# Designing a minibinder for tRNA pseudouridine synthase B

The surface this binder covers spans helices, strands and loops, mixing charged side chains with nonpolar ones. It belongs to tRNA pseudouridine synthase B from a Planctomycetaceae bacterium.

Target sequence: MACGFLVLDKPAGMTSRRAVDHVKRLVRPDKTGHAGTLDPLATGVLVVAVGRATRLMACVQAGPKTYRATFLLGRRSETDDTEIPAEVIEAAPDLAESEIAIALEEFVGEIQQVPPAYSAVKVAGRRAYQLARSGQDVELTARTVRIDSIRILGWSTPKLDVEIVCGSGTYIRSIGRDLGNRLGCGAVMSGLVRTRVGPFLLDGATPVESLDPETVSGRMVSSLVAVADLPRQIATPDQLAEIFHGRRVAWSEATPEDGARVVLVDSENQLAAVGEYVADTAQFAPRHVFLDDSSLPEK

Starting minibinder, 77 residues: MEEIELELNDEQVEIFEKFLQFLLQNGIDKRDFAEKFKPYYDKKNGDLTNEEVLEIMEEYLEEFGDEMVEEWRKYIQ

Modelled complex:
């Protein structure tokens, strides 16, 4: 029945689970999926796929994210945020905005992050007695993340507001913590707004509370928006038949990177398939096909 | 959000550690999973088989797309 995306504006204090379940009830029995989660502290873009659009979740997940973050310098907490009360190390750090900007330059590019230590889930271990005494969490290891840019939006000690453009899996709280360590004063994250997930922007997003059975269809965004930034090719009728059966077809547009996500559309610009570019053979290899028997050209 | 503590056998702890690391690598807040998992855990009074744990994990990952389920299966192999 329904197919497309709902671009939600999740309010503070609401879990992603609650927001997604609200949509799920409204679009039942259509399938739902979502392209990641957003902490209860955070607000902003939460993307929910409905129907066949759920096949595009990997495309959306892989897309860039934009955040507005608020850090409190001169603070420290176990969670690297203010979900628990932060210890004040220095109430009003005496830092010039230029000093902060220089320190932030170290975080742009591919960097190593140790994820935040705090966990709402304890994995209670090996034997009941040992668990009660030790309370062990998941082992934390550094991992590579991509930070495309960081821009200072405002600085009024101790409050630092920044805009961060980054890849998936980036821990904004860790950027705050590591910045505070670099500056020698500590920092915690006190606010987070996700303003973009891939092609989906907070501007024009739907407040979760405004959705009801009568409004939900009108707020649905076309699946083509999710793939608008991907390289695409108009498939010939023969190519449509090949991809319907899961076979690879020649790629003749501008050459993408090997393994890149790429899209085929039909002559009416309707989504036919999403797949990967195979450089060795210059082919489109289908991953998800949106064609059915009625979509195939007559022989 | 309150902490959730589970009593798990040694094999289940290993499965959970891998799963939570997998969620972390994919930008998924483990607290969201905890909210999904806790009702199943409580309904069984913590008496879940390893198979049941894995089934719940895959059911959860389906919410993020079929590719996520396939990546998880490869990750734990």
């Amino acid at each position: 029945m329904a197919c497309g995306f709902l671009v939600l504006d999740k309010p503070a204090g609401m879990t992603s689970r609650r927001a997604v379940d609200h949509v799920k009830r409204l679009v039942r029995p259509d399938k739902t999926g979502h392209a990641g989660t957003l902490d209860p502290l955070a607000t902003g873009v939460l993307v929910v796929a409905v129907g066949r659009a759920t096949r595009l979740m990997a495309c959306v997940q892989a897309g860039p994210k934009t955040y507005r973050a608020t850090f409190l310098l001169g603070r420290r907490s176990e969670t690297d945020d203010t979900e628990i009360p932060a210890e004040v190390i220095e109430a009003a750090p005496d830092l010039a905005e230029s000093e902060i900007a220089i320190a932030l330059e170290e975080f742009v590019g591919e960097i190593q992050q140790v994820p935040p230590a705090y966990s709402a889930v304890k994995v209670a271990g090996r034997r009941a007695y040992q668990l009660a005494r030790s309370g062990q969490d998941v082992e934390l290891t550094a991992r590579t993340v991509r930070i495309d840019s960081i821009r200072i939006l405002g600085w009024s000690t101790p409050k630092l507001d920044v805009e961060i453009v980054c890849g998936s899996g980036t821990y904004i709280r860790s950027i705050g913590r590591d910045l505070g360590n670099r500056l020698g004063c500590g920092a915690v994250m006190s606010g987070l707004v996700r303003t973009r997930v891939g092609p989906f922007l907070l501007d024009g997003a739907t407040p979760v509370e405004s959705l009801d059975p009568e409004t939900v269809s009108g707020r649905m965004v076309s699946s083509l928006v999710a793939v608008a930034d991907l390289p695409r090719q108009i498939a010939t009728p023969d190519q449509l038949a090949e991809i319907f059966h899961g076979r690879r077809v020649a790629w003749s547009e501008a050459t993408p990177e090997d393994g890149a996500r790429v899209v085929l559309v039909d002559s009416e610009n309707q989504l036919a398939a999403v797949g990967e570019y195979v450089a060795d053979t210059a082919q489109f290899a289908p991953r998800h096909v949106f064609l059915d028997d009625s979509s195939l050209p007559e022989k | 959000m309150e902490e959730i503590e589970l009593e798990l056998n040694d094999e289940q702890v290993e499965i959970f550690e891998k799963f939570l690391q997998f969620l972390l690598q994919n930008g998924i807040d483990k607290r969201d999973f905890a909210e999904k998992f806790k009702p199943y855990y409580d309904k069984k009074n913590g008496d879940l088989t390893n198979e049941e744990v894995l089934e719940i994990m895959e059911e959860y990952l389906e919410e993020f797309g079929d590719e996520m389920v396939e990546e998880w299966r490869k990750y734990i192999q």

All structures and binding effects here are computed rather than measured, so they may be mistaken.

Each round makes swaps in the baseline, the best design so far, and they carry forward only if the result becomes the new baseline. Residues belong to the binder unless marked as the target's.

## Round 1: Q21N/Y60F/F64Y

The starting design has no reliable placement on the target, so its contacts are unknown. What comes of shortening Q21 in helix 1 and exchanging the aromatics Y60 and F64 in helix 3?

Prediction: The variant ranks lower. Its placement is also uncertain, leaving no contacts to explain why.

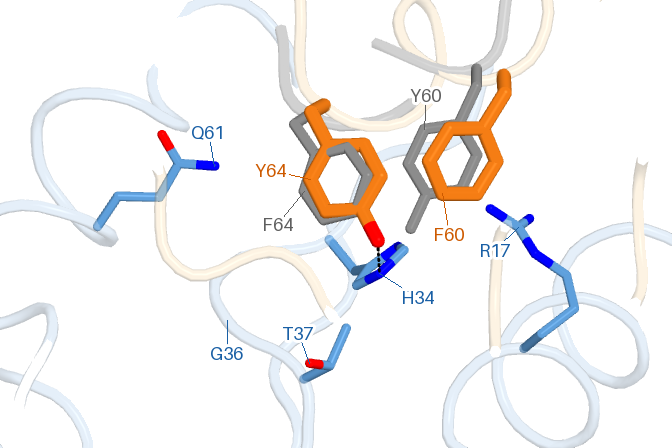
F64Y and Y60F near target R17, H34 and Q61, with old side chains gray, new ones orange and target residues blue. Throughout, dashed lines are the polar contacts of just the one model drawn; the text goes by what most predictions agree on, which may be fewer bonds.

## Round 2: L6F/L24Y/K30D

Still without known contacts, what if L6 in the strand and L24 in helix 1 become aromatic, while K30 in helix 2 reverses charge?

Prediction: Computed binding goes up sharply, making this the baseline. F6 forms backbone hydrogen bonds with target K122 and A124. Y24 rests against target Y129 and has a backbone hydrogen bond to target R143, while D30 hydrogen-bonds to target S119 and touches target A128. Strand pairing and helix contacts probably anchor the binder together, though no swap can be credited alone.

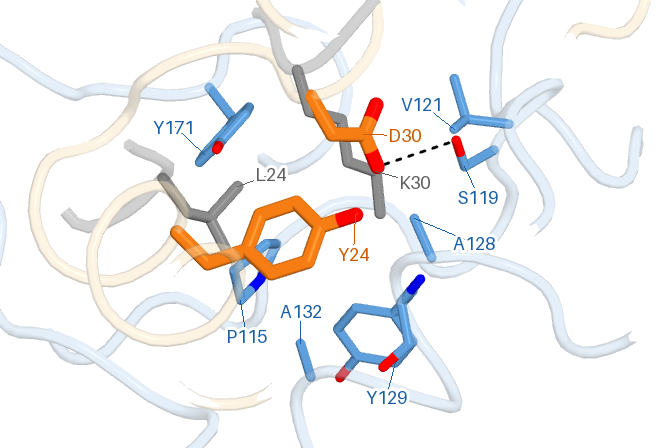
L24Y and K30D with target S119, A128 and Y129.

## Round 3: K36F/M68Y

K36 in helix 2 lies against target R17 and near target K24, both positive. M68 in helix 4 has no lasting contact. How do aromatics fare here?

Prediction: The pair outperforms in silico and joins the baseline. F36 still meets target R17, and Y68 grazes target Q61. Relief of charge repulsion is a plausible reason.

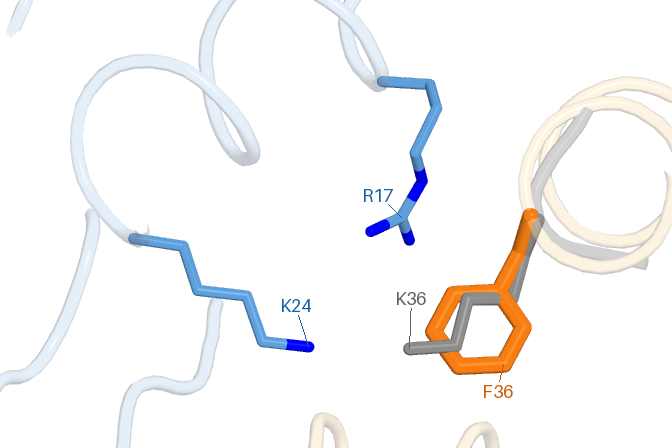
K36F beside target R17 and K24.

## Round 4: Q21L/D32F

Q21 touches target A132. D32 in helix 2 forms a salt bridge with target R17 and touches target T37. What happens when both turn nonpolar?

Prediction: Predicted affinity falls. L21 meets target Q136, and F32 contacts target S16, R17, H34 and T37. That packing apparently cannot repay the lost salt bridges, from D32 and from R31 to target E83.

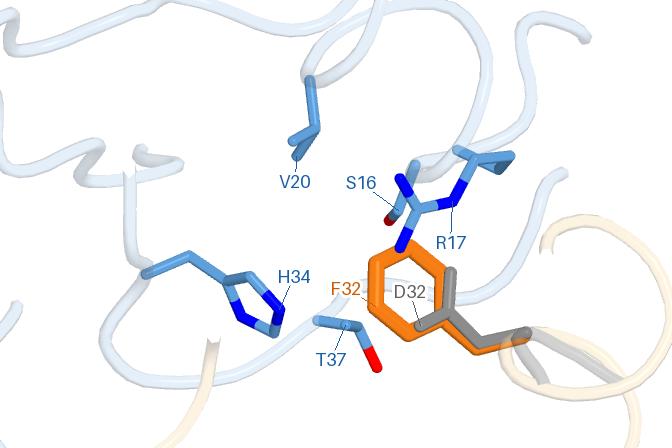
D32F among target S16, R17, H34 and T37.

## Round 5: F6V/L8S/A34F

F6 pairs with the target backbone, loop residue L8 touches target V123, and A34 in helix 2 touches target V121. What if the first two shrink and the third grows?

Prediction: The design ranks far lower. V6 keeps the bond to target A124 only, S8 skims that residue, and F34 stays on target V121. The binder shifts and I4 loses its backbone bond to target A120, suggesting that the strand peels away.

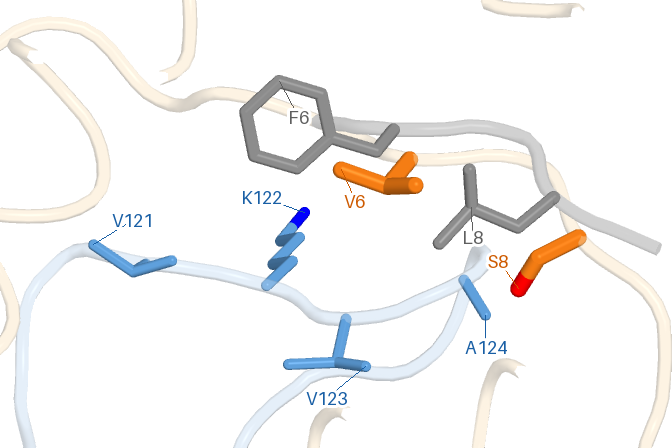
F6V and L8S along target V121 to A124.

## Round 6: Q21A/D29R/E35V

Q21 meets target A132, loop residue D29 grazes target T37, and E35 in helix 2 hydrogen-bonds to target T15 beside target R17. How does trimming Q21 and replacing both acids play out?

Prediction: The set is computed to be strongly unfavorable. A21 keeps touching target A132, but V35 loses the hydrogen bond. R29 gains a salt bridge to target D39 while nearing the positive target R173. Repulsion and the missing bond may outweigh the gain.

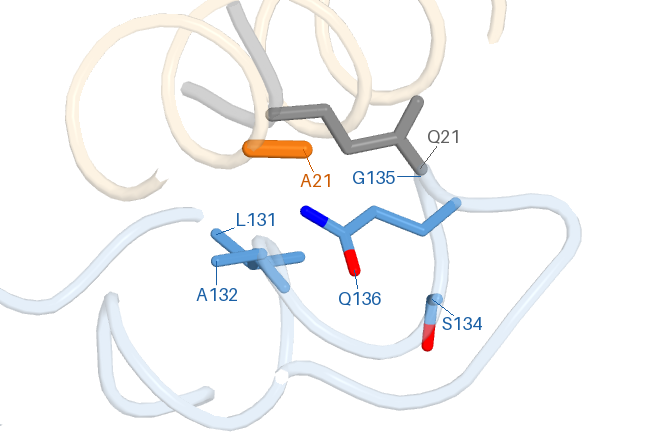
Q21A near target A132, G135 and Q136.

## Round 7: L20F/R31Y/F64L

L20 in helix 1 lies against target A128, L131 and A132. R31 in helix 2 touches target P40 and pairs with target E83. F64 contacts target H34, with a backbone hydrogen bond to target Q61. What follows from adding two rings and removing one?

Prediction: Predicted affinity rises, and all three swaps enter the baseline. F20 reaches target V123 as well as A128 and L131, Y31 covers target A120 and V121, and L64 keeps the contacts of F64. Fuller coverage of this nonpolar patch likely offsets the lost salt bridge.

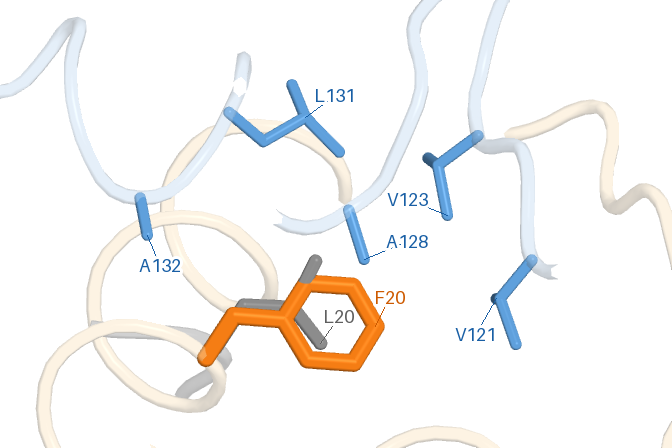
L20F with target V123, A128 and L131.

## Round 8: F20D/Q21S/E67K

F20 sits on that patch, Q21 hydrogen-bonds to the backbone of target A132, and E67 in helix 4 pairs with target R287. What do an acid, a shorter side chain and a charge reversal do?

Prediction: Computed binding goes down steeply. D20 and K67 hold no lasting contacts, S21 only brushes target V138, and the binder shifts. Burying a charge on nonpolar surface is costly, which probably compounds the broken salt bridge.

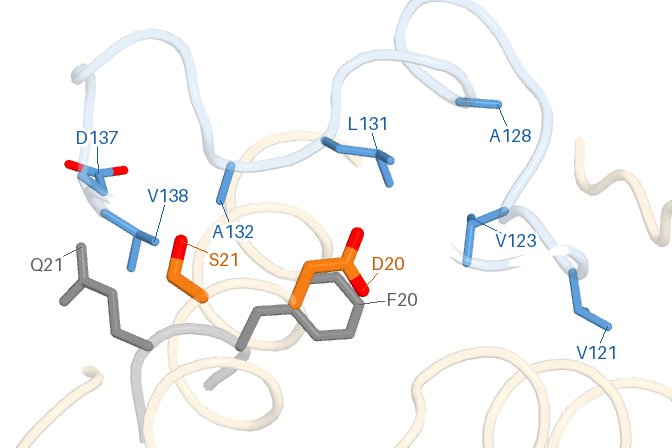
F20D and Q21S with target V123, L131, A132 and V138.

## Round 9: D30K/L64Q

D30 hydrogen-bonds to target S119, and L64 leans on target H34. What if position 30 returns to lysine and position 64 turns polar?

Prediction: This version underperforms in silico. K30 trades its hydrogen bond for a salt bridge with target E139, while Q64 only skims target R17, H34 and Q61. The new charge pair seems worth less than the contacts given up.

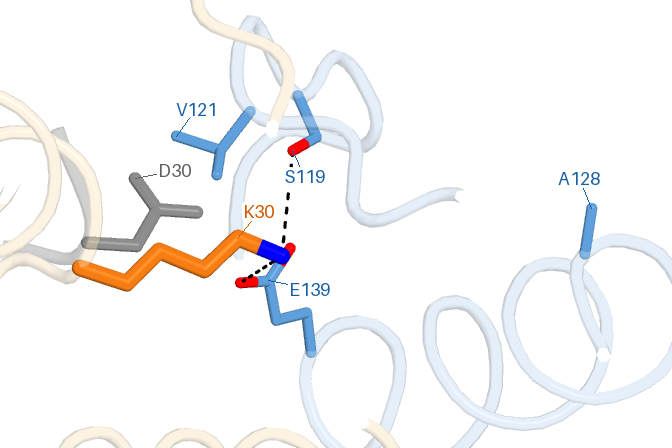
D30K with target S119, A128 and E139.

## Round 10: M1K/F6H/Y68N

M1, at the chain's tip, touches target P40 and A120. F6 contacts target V123 alongside its backbone bonds, and Y68 grazes target Q61. How do more polar residues compare?

Prediction: Predicted affinity falls a long way. None of the new residues keeps a contact, the binder moves, and I4 loses its bond to target A120. Nonpolar side chains may help hold the strand in place.

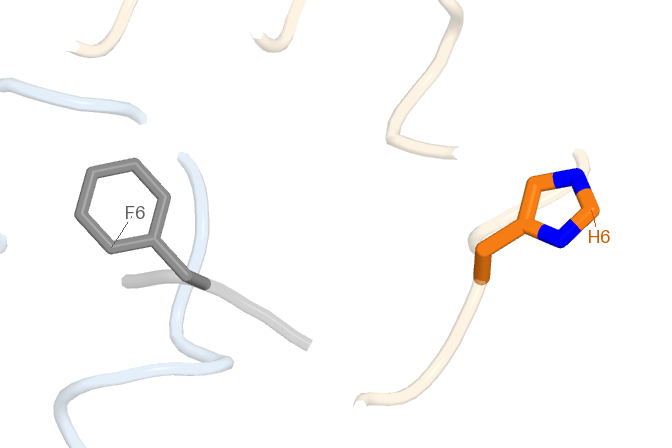
F6H, with the old binder laid onto the new pose and no target residue near enough to draw.

## Round 11: F6I/L64G

F6 lies against target V123, and L64 against target H34. What results from a branched side chain at the first and none at the second?

Prediction: The variant ranks much lower. I6 touches target V121 and V123 but loses the backbone bond to target A124. G64 retains only the bond to target Q61. Reduced pairing and packing could both matter, and glycine may loosen helix 3.

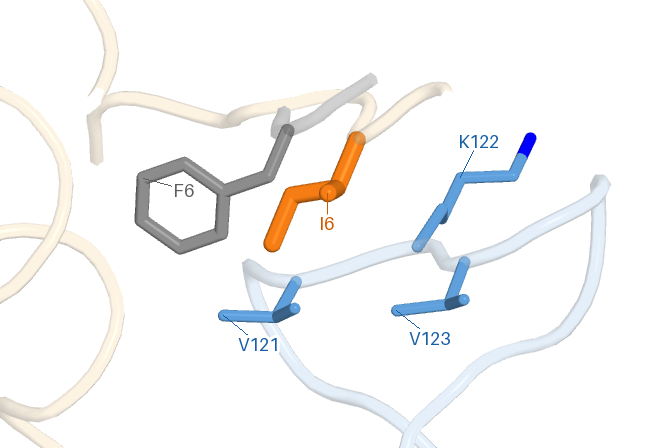
F6I beside target V121, K122 and V123.

## Round 12: F6E/D32Y/E70K

F6 pairs with the target strand, D32 bonds to target R17 and H34, and E70 in helix 4 has no regular partner. What if all three change charge?

Prediction: The design underperforms badly in silico. It cannot be placed reliably, so its contacts are unknown. Disturbing the strand and helix 2 together may remove too much anchoring.

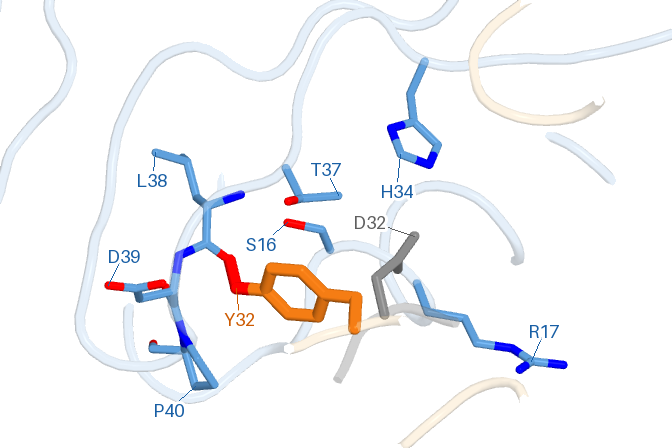
D32Y with target R17, H34 and T37.

## Round 13: A34W/L64M

A34 touches target V121, and L64 meets target H34 and Q61. How do a bulky ring and a flexible chain fare?

Prediction: Computed binding goes down. M64 preserves the old contacts and W34 adds target V123, but F16 loses its contact there and E3 its hydrogen bond to target Y118. Tryptophan may crowd its neighbors.

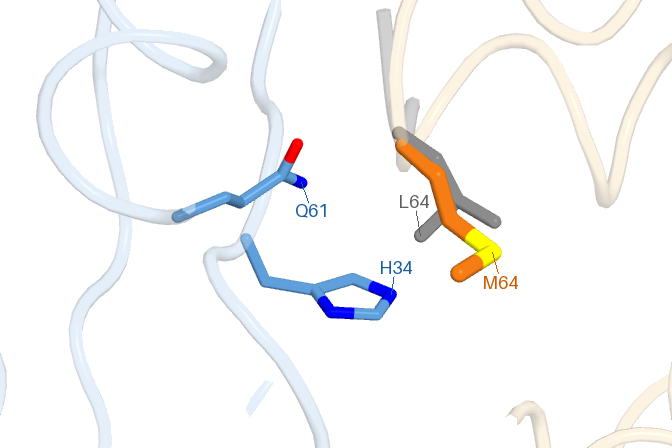
L64M next to target H34 and Q61.

## Round 14: L8N/Y60R/E70S

L8 now only brushes target V123, Y60 grazes target R17, and E70 has no lasting target contact. What is the effect of asparagine, arginine and serine here?

Prediction: The combination is computed to be highly unfavorable. No dependable placement emerges, and the slight former contacts do not explain this. L8 and Y60 might support the binder's own fold.

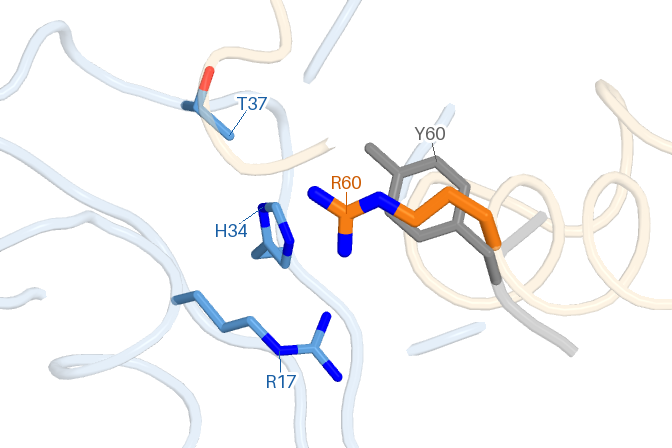
Y60R near target R17, H34 and T37.

## Round 15: M1E/F36W/L64F

M1 rests on target P40 and A120, F36 on target R17, and L64 on target H34. What if the first becomes acidic and the others grow?

Prediction: Predicted affinity falls sharply. E1 merely brushes target E83, W36 stays on target R17, and F64 lacks the bond to target Q61. E3 also lets go of target Y118. An acid probably suits the nonpolar site of M1 poorly, though its share is not isolated.

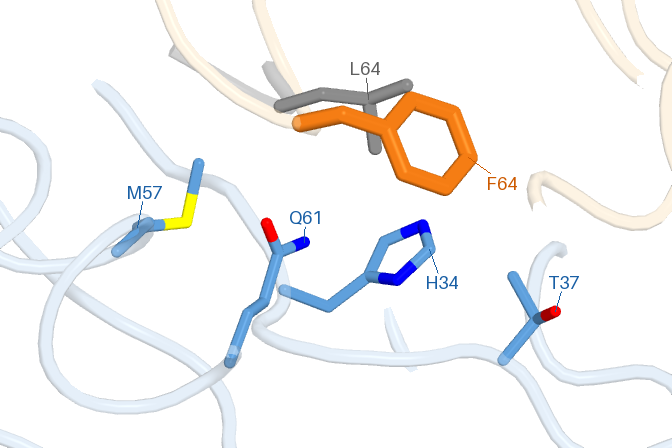
L64F with target H34, M57 and Q61.

## Round 16: F6K/D32S

F6 contacts target V123 and the neighboring backbone, while D32 engages target R17, H34 and T37. How do lysine and serine compare?

Prediction: The pair ranks far lower, with no trustworthy placement. Putting a charge beside target V123 and removing the acid facing target R17 are both plausible causes.

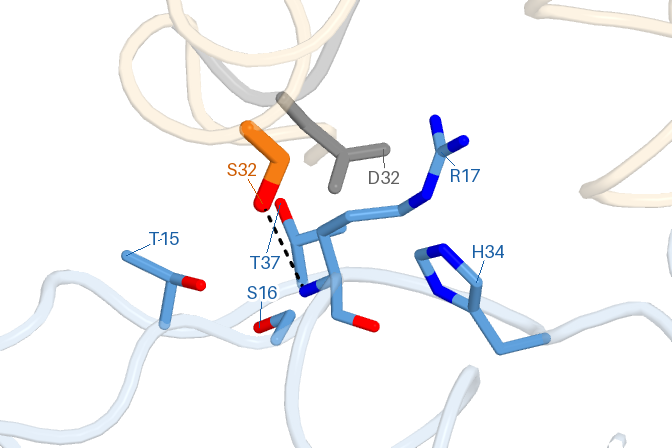
D32S among target R17, H34 and T37.

## The resulting design

The overall best comes from round 7. It carries L6F/L20F/L24Y/K30D/R31Y/K36F/F64L/M68Y, ranks far higher than the start, and has a confidently predicted interface.

Final sequence: MEEIEFELNDEQVEIFEKFFQFLYQNGIDDYDFAEFFKPYYDKKNGDLTNEEVLEIMEEYLEELGDEYVEEWRKYIQ

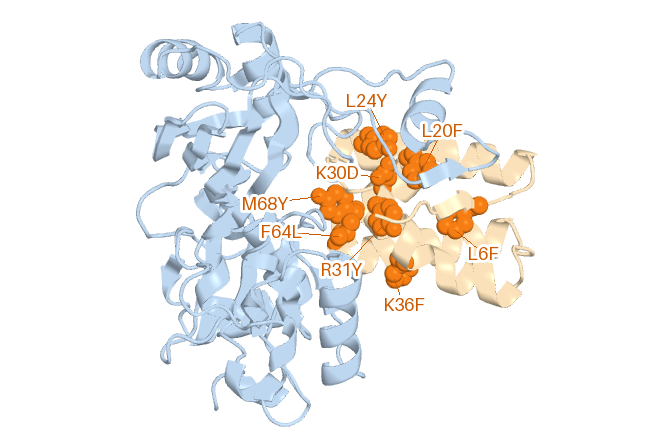
The whole final complex, with the target pale blue, the binder pale orange and side chains that differ from the start as orange spheres.

## What this target wants

Because the swaps come in groups, preferences at single positions are inferences. The predictions favor a binder strand whose I4 and F6 pair with the backbone of target A120, K122 and A124, with nonpolar M1 nearby. They also favor aromatics at positions 20, 24 and 31, covering target A120, V121, V123, A128, Y129 and L131.

Around the positive target R17, the favored arrangement is acidic D32 and E35 with uncharged F36. D30 supplies a hydrogen bond to target S119, Q21 another to target A132, and E67 a salt bridge to target R287, while leucine at 64 fits against target H34.

The predictions argue against replacing F6, putting charges at positions 1 or 20, removing those acids, or adding bulk at 34. They also suggest caution with L8 and Y60, however little these touch the target.